Target, the copper chaperone CopZ from Pedobacter cryoconitis (possibly one domain of it): MKMLGLEISNLKDGYCISTVTLSVLNTPGAYLIAVLPGIMVISYEPLLTSVEKIMRAVTRLGYKIKKIVQ

Starting antibody Fv: VH: EVKLVESGGGLVKPGGSLKLSCAASGFTIGSHVMSWVRQTADKRLEWVASIGVPGSTAYSGSVKGRFTISRDIARNILYLQMSSLRSEDTAMYYCARGSILKFGMDYWGQGTLVTVSA VL: DVVVTQTPLSLPVSLGDQASISCRSSQSLDDGFDPDGLEWYLQKPGQSPKLLIYKVSDRDSGVPDRFSGSGSGTDFTLKISRVEAEDLGVYYCFQFDFPQSTFGGGTKLEIK

Folding the sequences together gives this model.
């Protein structure tokens, strides 16, 4: 298991958070640790998924990732 | 039941403007990526524009600077404001809903025809 | 910019034949092309396009199992194991990615 932090510039209200949460959780091998305004912390299994796949689960909904922290 | 109904198409001269509407029911448009896709007479499909869940917008290069996608979440309506219209903008314009889980456009309207002719 | 090239443009078949449609992306997964955004749509005459396949190989609800998608890298294929009359129409591959998305040129599946 590895940790991934995403700083997201336009993650702002509760329903936006709910939608992106569903998208990340639908990614096999990804687990949500924390969601705060502008920040997601994700645990993932490298054999099942990748940073790129997790980032795509976020960006495909129109969110912008400013910073990646591992 | 999810339903999408486009309107506002018609005949317009080159250089003119037109505003398309897409009335949505059975879901909240603010929770989905919403897109406009057009189909020309040769049956080619062209993605035109999308508005993301947070309200961010994206445009194809062929329409950027001329078209504006927007939405009224309270009324559940998606819009496409078209300006500086050209003959190559002649197409059937579809409204489509992006699935949260499938990545695909899982529901499409029946389209509204835009004809740009002198 | 990602370009998605679809072949053939026209595919005449007899009912019961296997049909195969190819979709090739100008960029690979390692160059930011996300295969999870690779989809197939069918447009029957007089209808709006309908989602068939998403994430390369996942069938949408109600799509018969004679439809299968496969591929990796830049090369993707839609196969129909036994063509039926209801399968006729134009097939499009589509690469979805925010902030850009691209359709292939279409393949008309028609009876010889």
């Amino acid at each position: 298991m590895k940790m991934l932090g995403l700083e997201i510039s336009n993650l702002k209200d509760g329903y936006c958070i709910s939608t992106v949460t569903l998208s990340v959780l639908n990614t096999p091998g990804a687990y949500l640790i924390a969601v705060l305004p502008g920040i997601m912390v994700i645990s993932y299994e490298p054999l099942l998924t990748s940073v790129e796949k997790i980032m795509r689960a976020v960006t495909r909904l129109g969110y912008k990732i400013k910073k990646i922290v591992q | 039941e999810v339903k999408l109904v486009e309107s506002g198409g018609g005949l317009v001269k080159p250089g003119g403007s037109l505003k398309l509407s897409c009335a949505a029911s059975g879901f909240t448009i603010g929770s989905h990526v919403m897109s406009w896709v057009r189909q020309t007479a040769d049956k080619r499909l062209e993605w035109v524009a999308s508005i993301g869940v947070p309200g961010s917008t994206a445009y194809s290069g062929s329409v950027k600077g001329r078209f504006t996608i927007s939405r009224d979440i309270a009324r559940n309506i998606l819009y496409l404001q078209m300006s500086s219209l050209r003959s190559e903008d002649t197409a059937m314009y579809y409204c489509a809903r992006g699935s949260i889980l499938k990545f695909g456009m899982d529901y499409w309207g029946q389209g509204t025809l835009v004809t740009v002719s002198a | 910019d990602v370009v998605v090239t679809q072949t053939p443009l026209s595919l005449p078949v007899s009912l019961g034949d296997q049909a195969s449609i190819s979709c090739r992306s100008s960029q690979s997964l390692d160059d930011g092309f996300d295969p999870d955004g690779l989809e197939w749509y069918l447009q029957k005459p007089g209808q709006s396009p309908k989602l068939l396949i998403y994430k390369v190989s996942d069938r949408d609800s109600g799509v018969p199992d004679r439809f299968s998608g496969s591929g990796s890298g830049t090369d993707f294929t839609l196969k129909i194991s036994r063509v039926e009359a209801e399968d006729l129409g134009v097939y499009y591959c589509f690469q979805f990615d925010f902030p850009q998305s691209t359709f292939g040129g279409g393949t008309k599946l028609e009876i010889k």

The site spanned helices and loops of CopZ. It included the basic side chains K53, R56 and R60, a largely nonpolar patch around T19, L22 and L61, and loop residues such as G62 and Y63. Antibody residues are labelled heavy or light here and numbered sequentially along each chain, while unlabelled residues belong to the target.

At the start, the heavy chain covered the nonpolar patch and the neighboring loop, while light D34, D36 and D97 formed salt bridges with K53 or R56. Heavy F103 and light F96 and F98 lay against R60. All the structures and outcomes here were computed, and none was confirmed by experiment.

The first design combined heavy S99R, I100K and L101H with light D36E. This variant was predicted to bind far worse. Heavy I100 had rested on T19 and heavy L101 on L22 and N26, but the variant had no reliable pose from which to read new contacts. Trading hydrophobic residues for polar ones, and adding positive charge near R60, plausibly suited this surface poorly. The starting antibody remained the current lead.

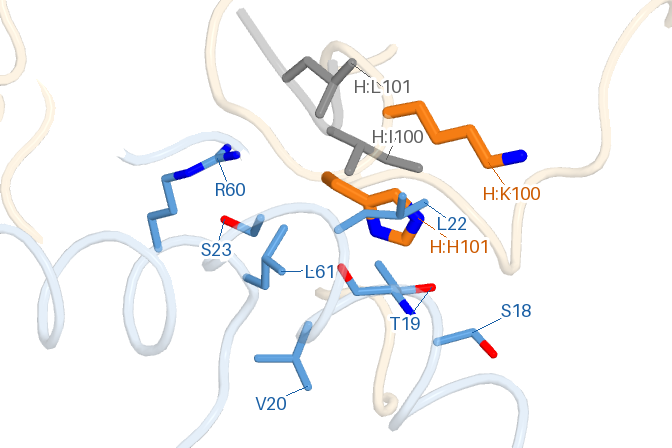
Heavy L101H and I100K, laid onto the earlier pose near target T19, L22 and R60, with old side chains gray, new ones orange and target residues blue. Dashes in these pictures mark polar contacts in a single prediction; the text counts only contacts that most of the models share.

With heavy G98D and light F33P and D36E in place, the antibody was predicted to outbind the current lead. In CDR-H3, heavy G98 had made no lasting contact, whereas the aspartate formed a salt bridge with R60. In CDR-L1, light F33 had only grazed R56, and the proline settled against T49. Light E36 kept the salt bridge to K53 and, being longer, also packed against it.

Nearby, light D31 gained a backbone hydrogen bond to S50 and heavy I100 reached L22 and S23, though light D34 stopped packing on R56. Pairing acids with basic residues made chemical sense, but no single change could take the credit. All three were carried forward.

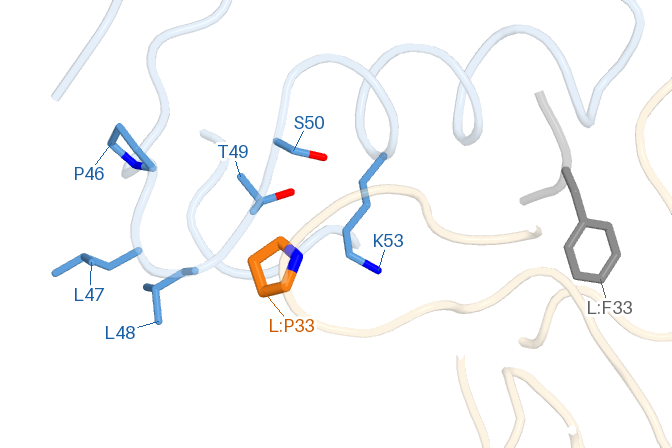
Light F33P near target L48, T49 and S50, with the old binder laid onto the new pose.

The predicted effect of light K55Y, in CDR-L2, was strongly detrimental. The lysine had only brushed N26, and the tyrosine found no stable contact. The losses came elsewhere, as light D31 gave up its hydrogen bond to S50 and its packing on K53, and heavy I100 left S23. The ring may have disturbed neighboring loops, so the lysine stayed.

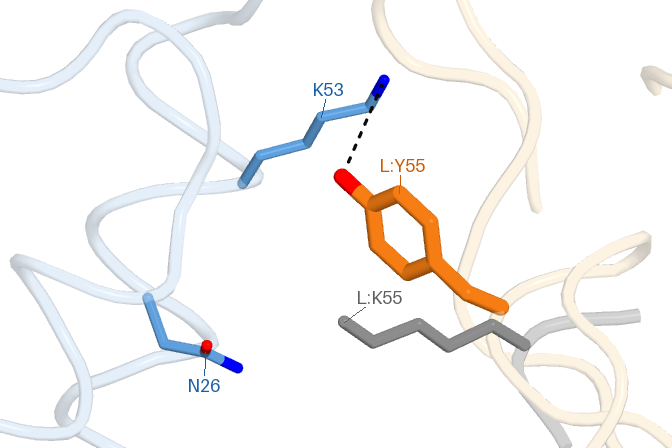
Light K55Y with target N26 and K53.

The light D31W variant was expected to bind about as well as the current lead. The aspartate had packed against K53 and formed a salt bridge with it, while the tryptophan lay against R56 instead. The backbone hydrogen bond to S50 survived. An aromatic ring against arginine may have made up for the lost charge pair, but with no gain the change was not kept.

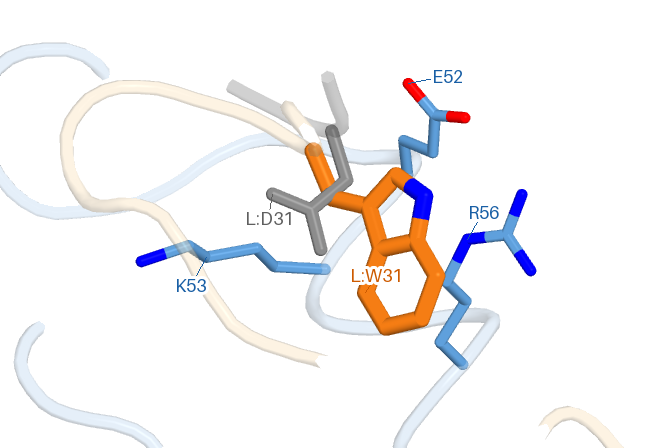
Light D31W beside target E52, K53 and R56.

With heavy V53I in CDR-H2, the modelled antibody appeared to outbind the current lead. Like the valine, the isoleucine packed on T19, L61 and Y63 and shared a backbone-to-backbone hydrogen bond with L61. Heavy I100 also regained a backbone hydrogen bond to R60. Isoleucine keeps valine's branched shape and adds one carbon, so it probably filled this nonpolar spot more snugly. This design became the current lead.

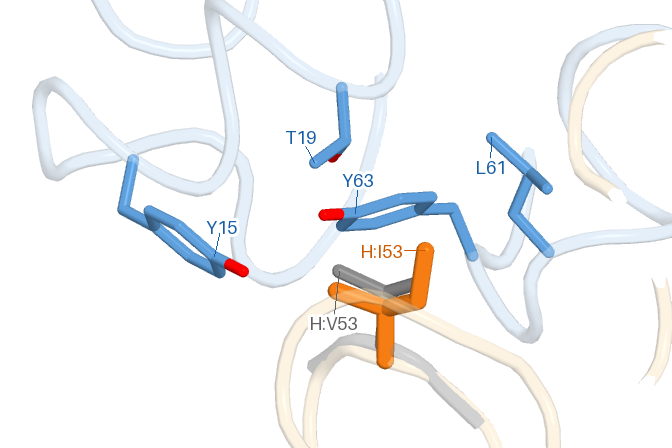
Heavy V53I among target Y15, T19, L61 and Y63.

The computed effect of heavy S31Y with light G32K, P33Y and D97N was unfavorable. In CDR-H1, heavy Y31 packed on Y15 and T19 but lacked the serine's backbone hydrogen bond to Y15. Light P33 had sat against L48 and T49, and its replacement held on to nothing. Light positions 32 and 97 had little contact before or after.

Backbone hydrogen bonds from light D31 to S50 and from heavy S99 and I100 to R60 also disappeared. New bonds to R60 from heavy F103 and light E39 apparently did not compensate, and the design was dropped.

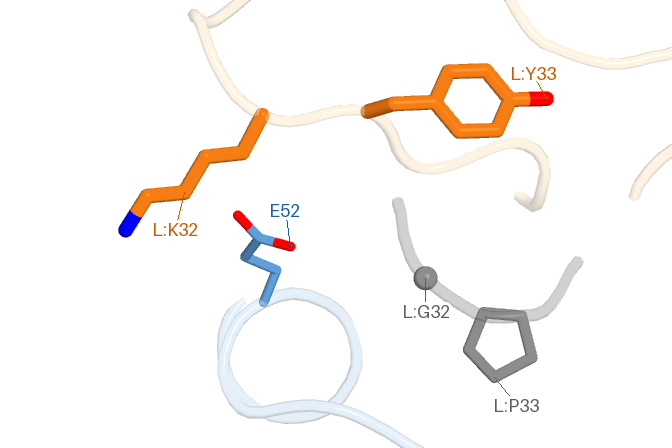
Light P33Y and G32K near target E52, with the old binder laid onto the new pose.

The variant with heavy S31R and P54A and light D58N was predicted to bind far worse. Heavy R31 still packed on and hydrogen-bonded to Y15, and light position 58 stayed away from the target. The clearer loss was in CDR-H2, where heavy P54 had touched N10, G62 and Y63 and alanine reached only Y63. Heavy I53 also lost T19 and Y63, suggesting that the rigid proline had helped position its neighbor. None of the changes was kept.

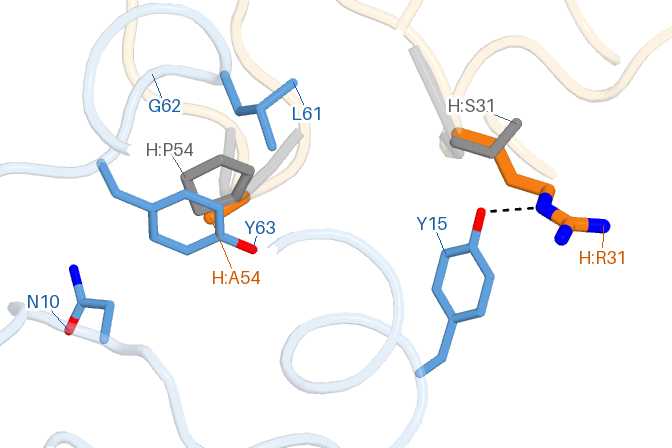
Heavy P54A and S31R with target N10, Y15, G62 and Y63.

With heavy S99W, predicted binding fell far below the current lead. The serine had made a backbone hydrogen bond to R60, whereas the tryptophan made no consistent contact, and heavy I100 slipped off S23. So large a ring probably distorted CDR-H3, and the serine was retained.

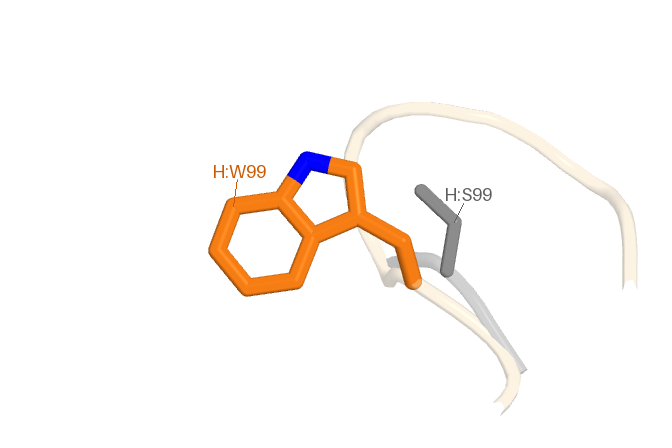
Heavy S99W, with no target residue close enough to be drawn.

The predicted effect of light D30E was detrimental. The aspartate had barely reached E52, and the glutamate barely reached R56. Yet light D31 and E36 both lost their salt bridges to K53. Although the charge was unchanged, the extra length seemed to unsettle how CDR-L1 presented its other acids. The aspartate stayed.

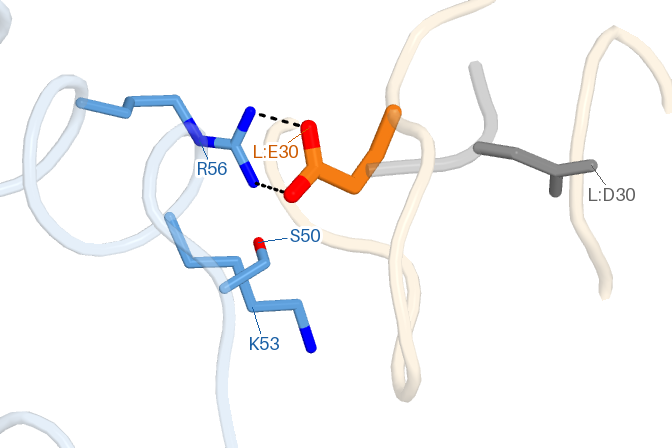
Light D30E near target S50, K53 and R56.

The variant with heavy F103W and light P33Y, E36S and F96Y was expected to bind worse. Heavy W103 extended the phenylalanine's packing on R60 to R56 and A57, and light Y96 added a hydrogen bond to the backbone of R60. However, light S36 lost the glutamate's salt bridge and packing with K53, and light Y33 lay on R56 in place of L48 and T49. Heavy I100 also left L22. These losses may have outweighed the larger aromatics' new contacts, and the current lead stood.

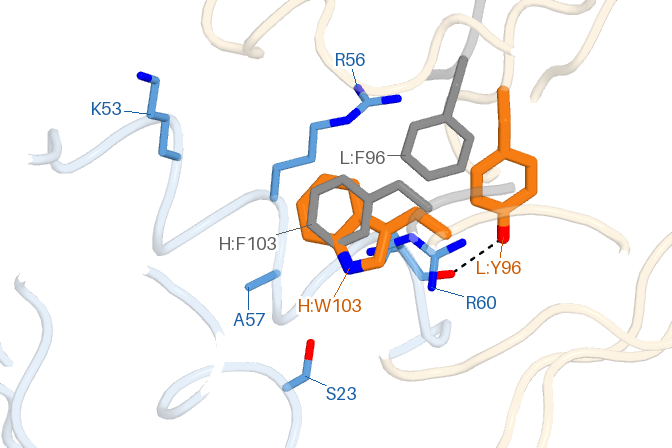
Heavy F103W and light F96Y around target R56, A57 and R60.

With heavy P54G and S56N and light K55Q, the antibody was predicted to fall well short of the current lead. No dependable pose emerged. Heavy P54 had packed against the target loop and heavy S56 had hydrogen-bonded to the backbone of G62, while light K55 had been peripheral. A flexible glycine could have loosened CDR-H2, but the cause could not be isolated, and the design was set aside.

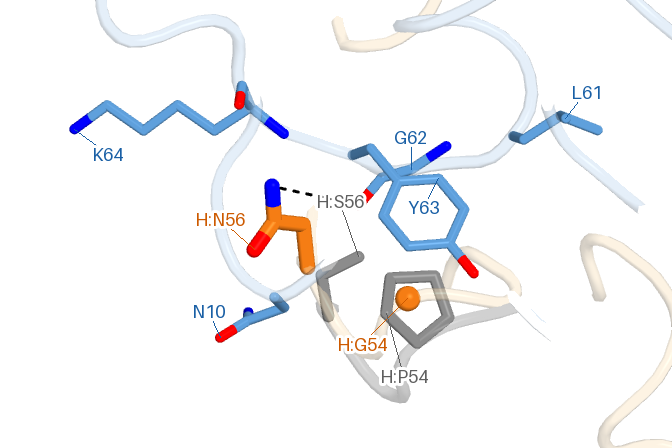
Heavy P54G and S56N near target N10, G62 and Y63.

The computed effect of heavy P54N and S99W with light G32H and F98W was strongly unfavorable, again with no trustworthy pose. The changes replaced the proline against N10, G62 and Y63, the serine bonded to R60, a glycine at the edge of the site, and the phenylalanine against R60 and G62. Heavy S99W had already done badly alone, so this discarded design said little about the other three.

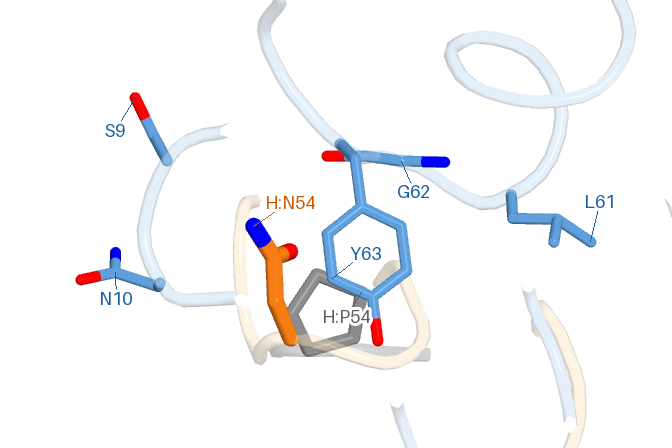
Heavy P54N beside target N10, G62 and Y63.

The heavy G104R variant was predicted to bind worse. Glycine and arginine alike only skimmed R60. Heavy F103 gained contacts with R60 and L61, but heavy S99 lost its bond to R60, heavy I100 left S23 and heavy I53 left Y63. A bulky positive side chain near the target's arginine may have shifted CDR-H3, and the glycine was kept.

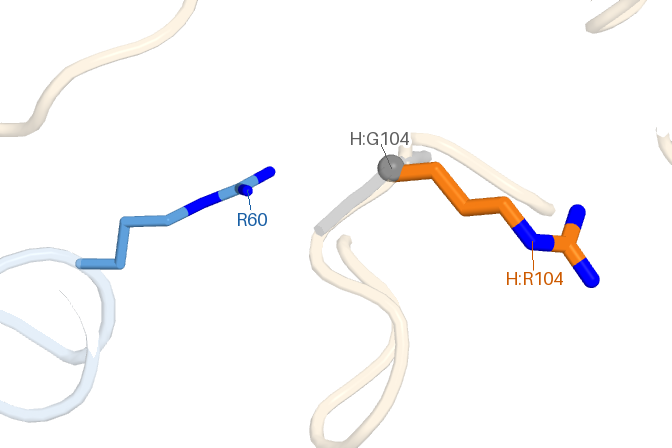
Heavy G104R with target R60.

With heavy S31Q and L101R and light P33Y, the modelled antibody underperformed the current lead by a wide margin. Heavy L101 had packed on L22 and N26 and made a backbone hydrogen bond to N26, whereas arginine hardly met either. Heavy Q31 kept the packing on Y15 without the hydrogen bond, and light Y33 lost L48 and T49. A charged residue was plausibly a poor partner for L22, though all three positions lost contacts. Nothing was carried forward.

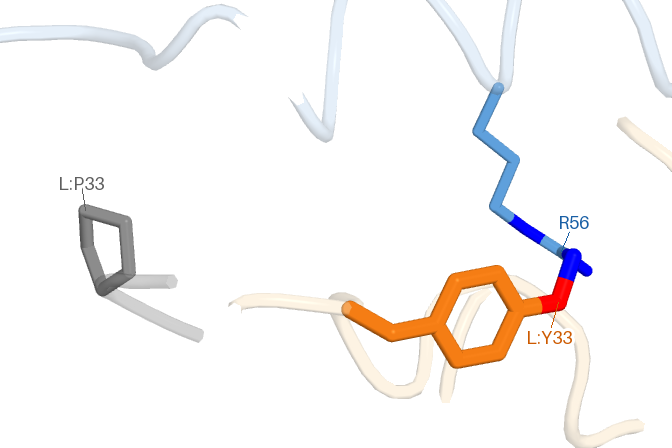
Light P33Y near target R56, with the old binder laid onto the new pose.

The predicted effect of heavy G30S, S31G and I100M with light P99E was favorable. Heavy M100 packed on T19 and L22, where isoleucine had touched L22, S23 and L61 and made a backbone hydrogen bond to R60. Heavy G31 kept the backbone hydrogen bond to Y15 but gave up the packing, and heavy position 30 still only brushed Y15. Light E99 came just within reach of K64, where proline had made no lasting contact.

Heavy I53 lost Y63, and heavy S99 lost its bond to R60. Flexible methionine may have fitted the helix better, but the contacts did not clearly explain the gain. All four changes entered the current lead.

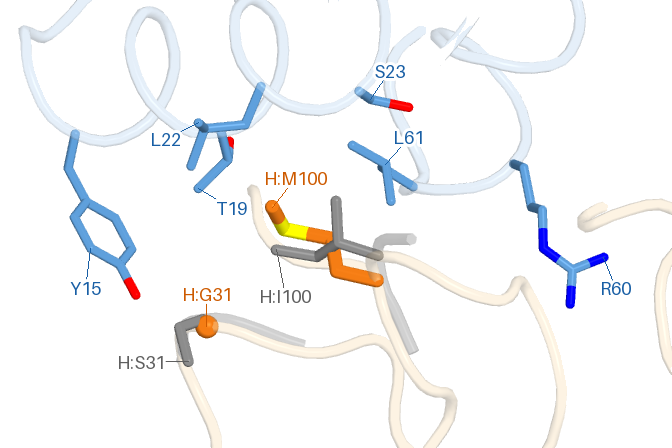
Heavy I100M and S31G with target Y15, T19, L22 and S23.

The variant with heavy G52A and P54A and light E36I was expected to bind far worse, and it gave no convincing pose. Heavy G52 had sat just off L61 and G62, perhaps with little room for a methyl group. The other changes removed the proline against G62 and Y63 and the acid paired with K53. Any of these could have contributed, and none was kept.

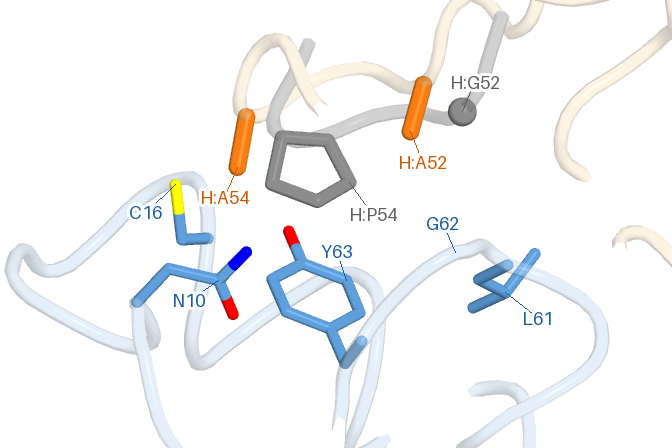
Heavy P54A and G52A near target L61, G62 and Y63.

The best design overall therefore carried heavy G30S, S31G, V53I, G98D and I100M with light F33P, D36E and P99E. It had a confidently modelled interface and was predicted to bind far better than the starting antibody.

Its sequence: VH: EVKLVESGGGLVKPGGSLKLSCAASGFTISGHVMSWVRQTADKRLEWVASIGIPGSTAYSGSVKGRFTISRDIARNILYLQMSSLRSEDTAMYYCARDSMLKFGMDYWGQGTLVTVSA VL: DVVVTQTPLSLPVSLGDQASISCRSSQSLDDGPDPEGLEWYLQKPGQSPKLLIYKVSDRDSGVPDRFSGSGSGTDFTLKISRVEAEDLGVYYCFQFDFEQSTFGGGTKLEIK

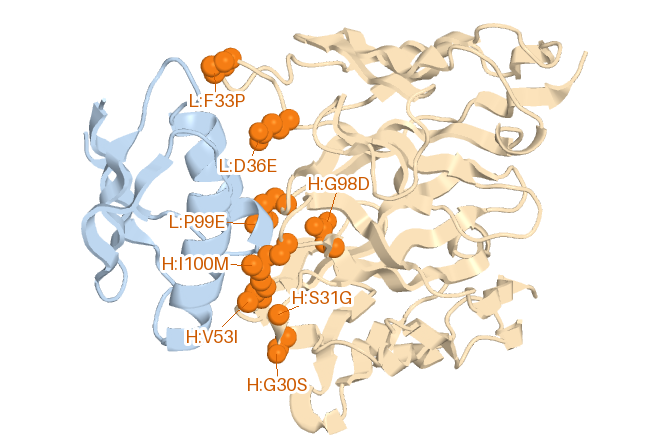
The whole final complex, with the target pale blue, the binder pale orange and the side chains that differ from the start as orange spheres.

On this face of CopZ, the predictions favored acids opposite the basic residues: heavy D98 and light E39 at R60, light E36 at K53, and light D31 at R56, although tryptophan was tolerated at light 31. Heavy F103 and light F96 and F98 supplied aromatic packing around R60. The nonpolar patch favored hydrophobic side chains, with heavy I53 on T19 and L61 and heavy M100 on T19 and L22, next to heavy L101 at N26. Of the gains, only heavy V53I was tested alone.

The predictions also favored keeping heavy P54 against G62 and Y63, light P33 against L48 and T49, and a small residue at heavy 31 beside Y15, though that evidence came from combined changes. They argued against positive charge in CDR-H3, tryptophan at heavy 99, tyrosine at light 55 and even glutamate at light 30. Several of those positions hardly touched the target, and probably mattered by holding the contacting loops in shape.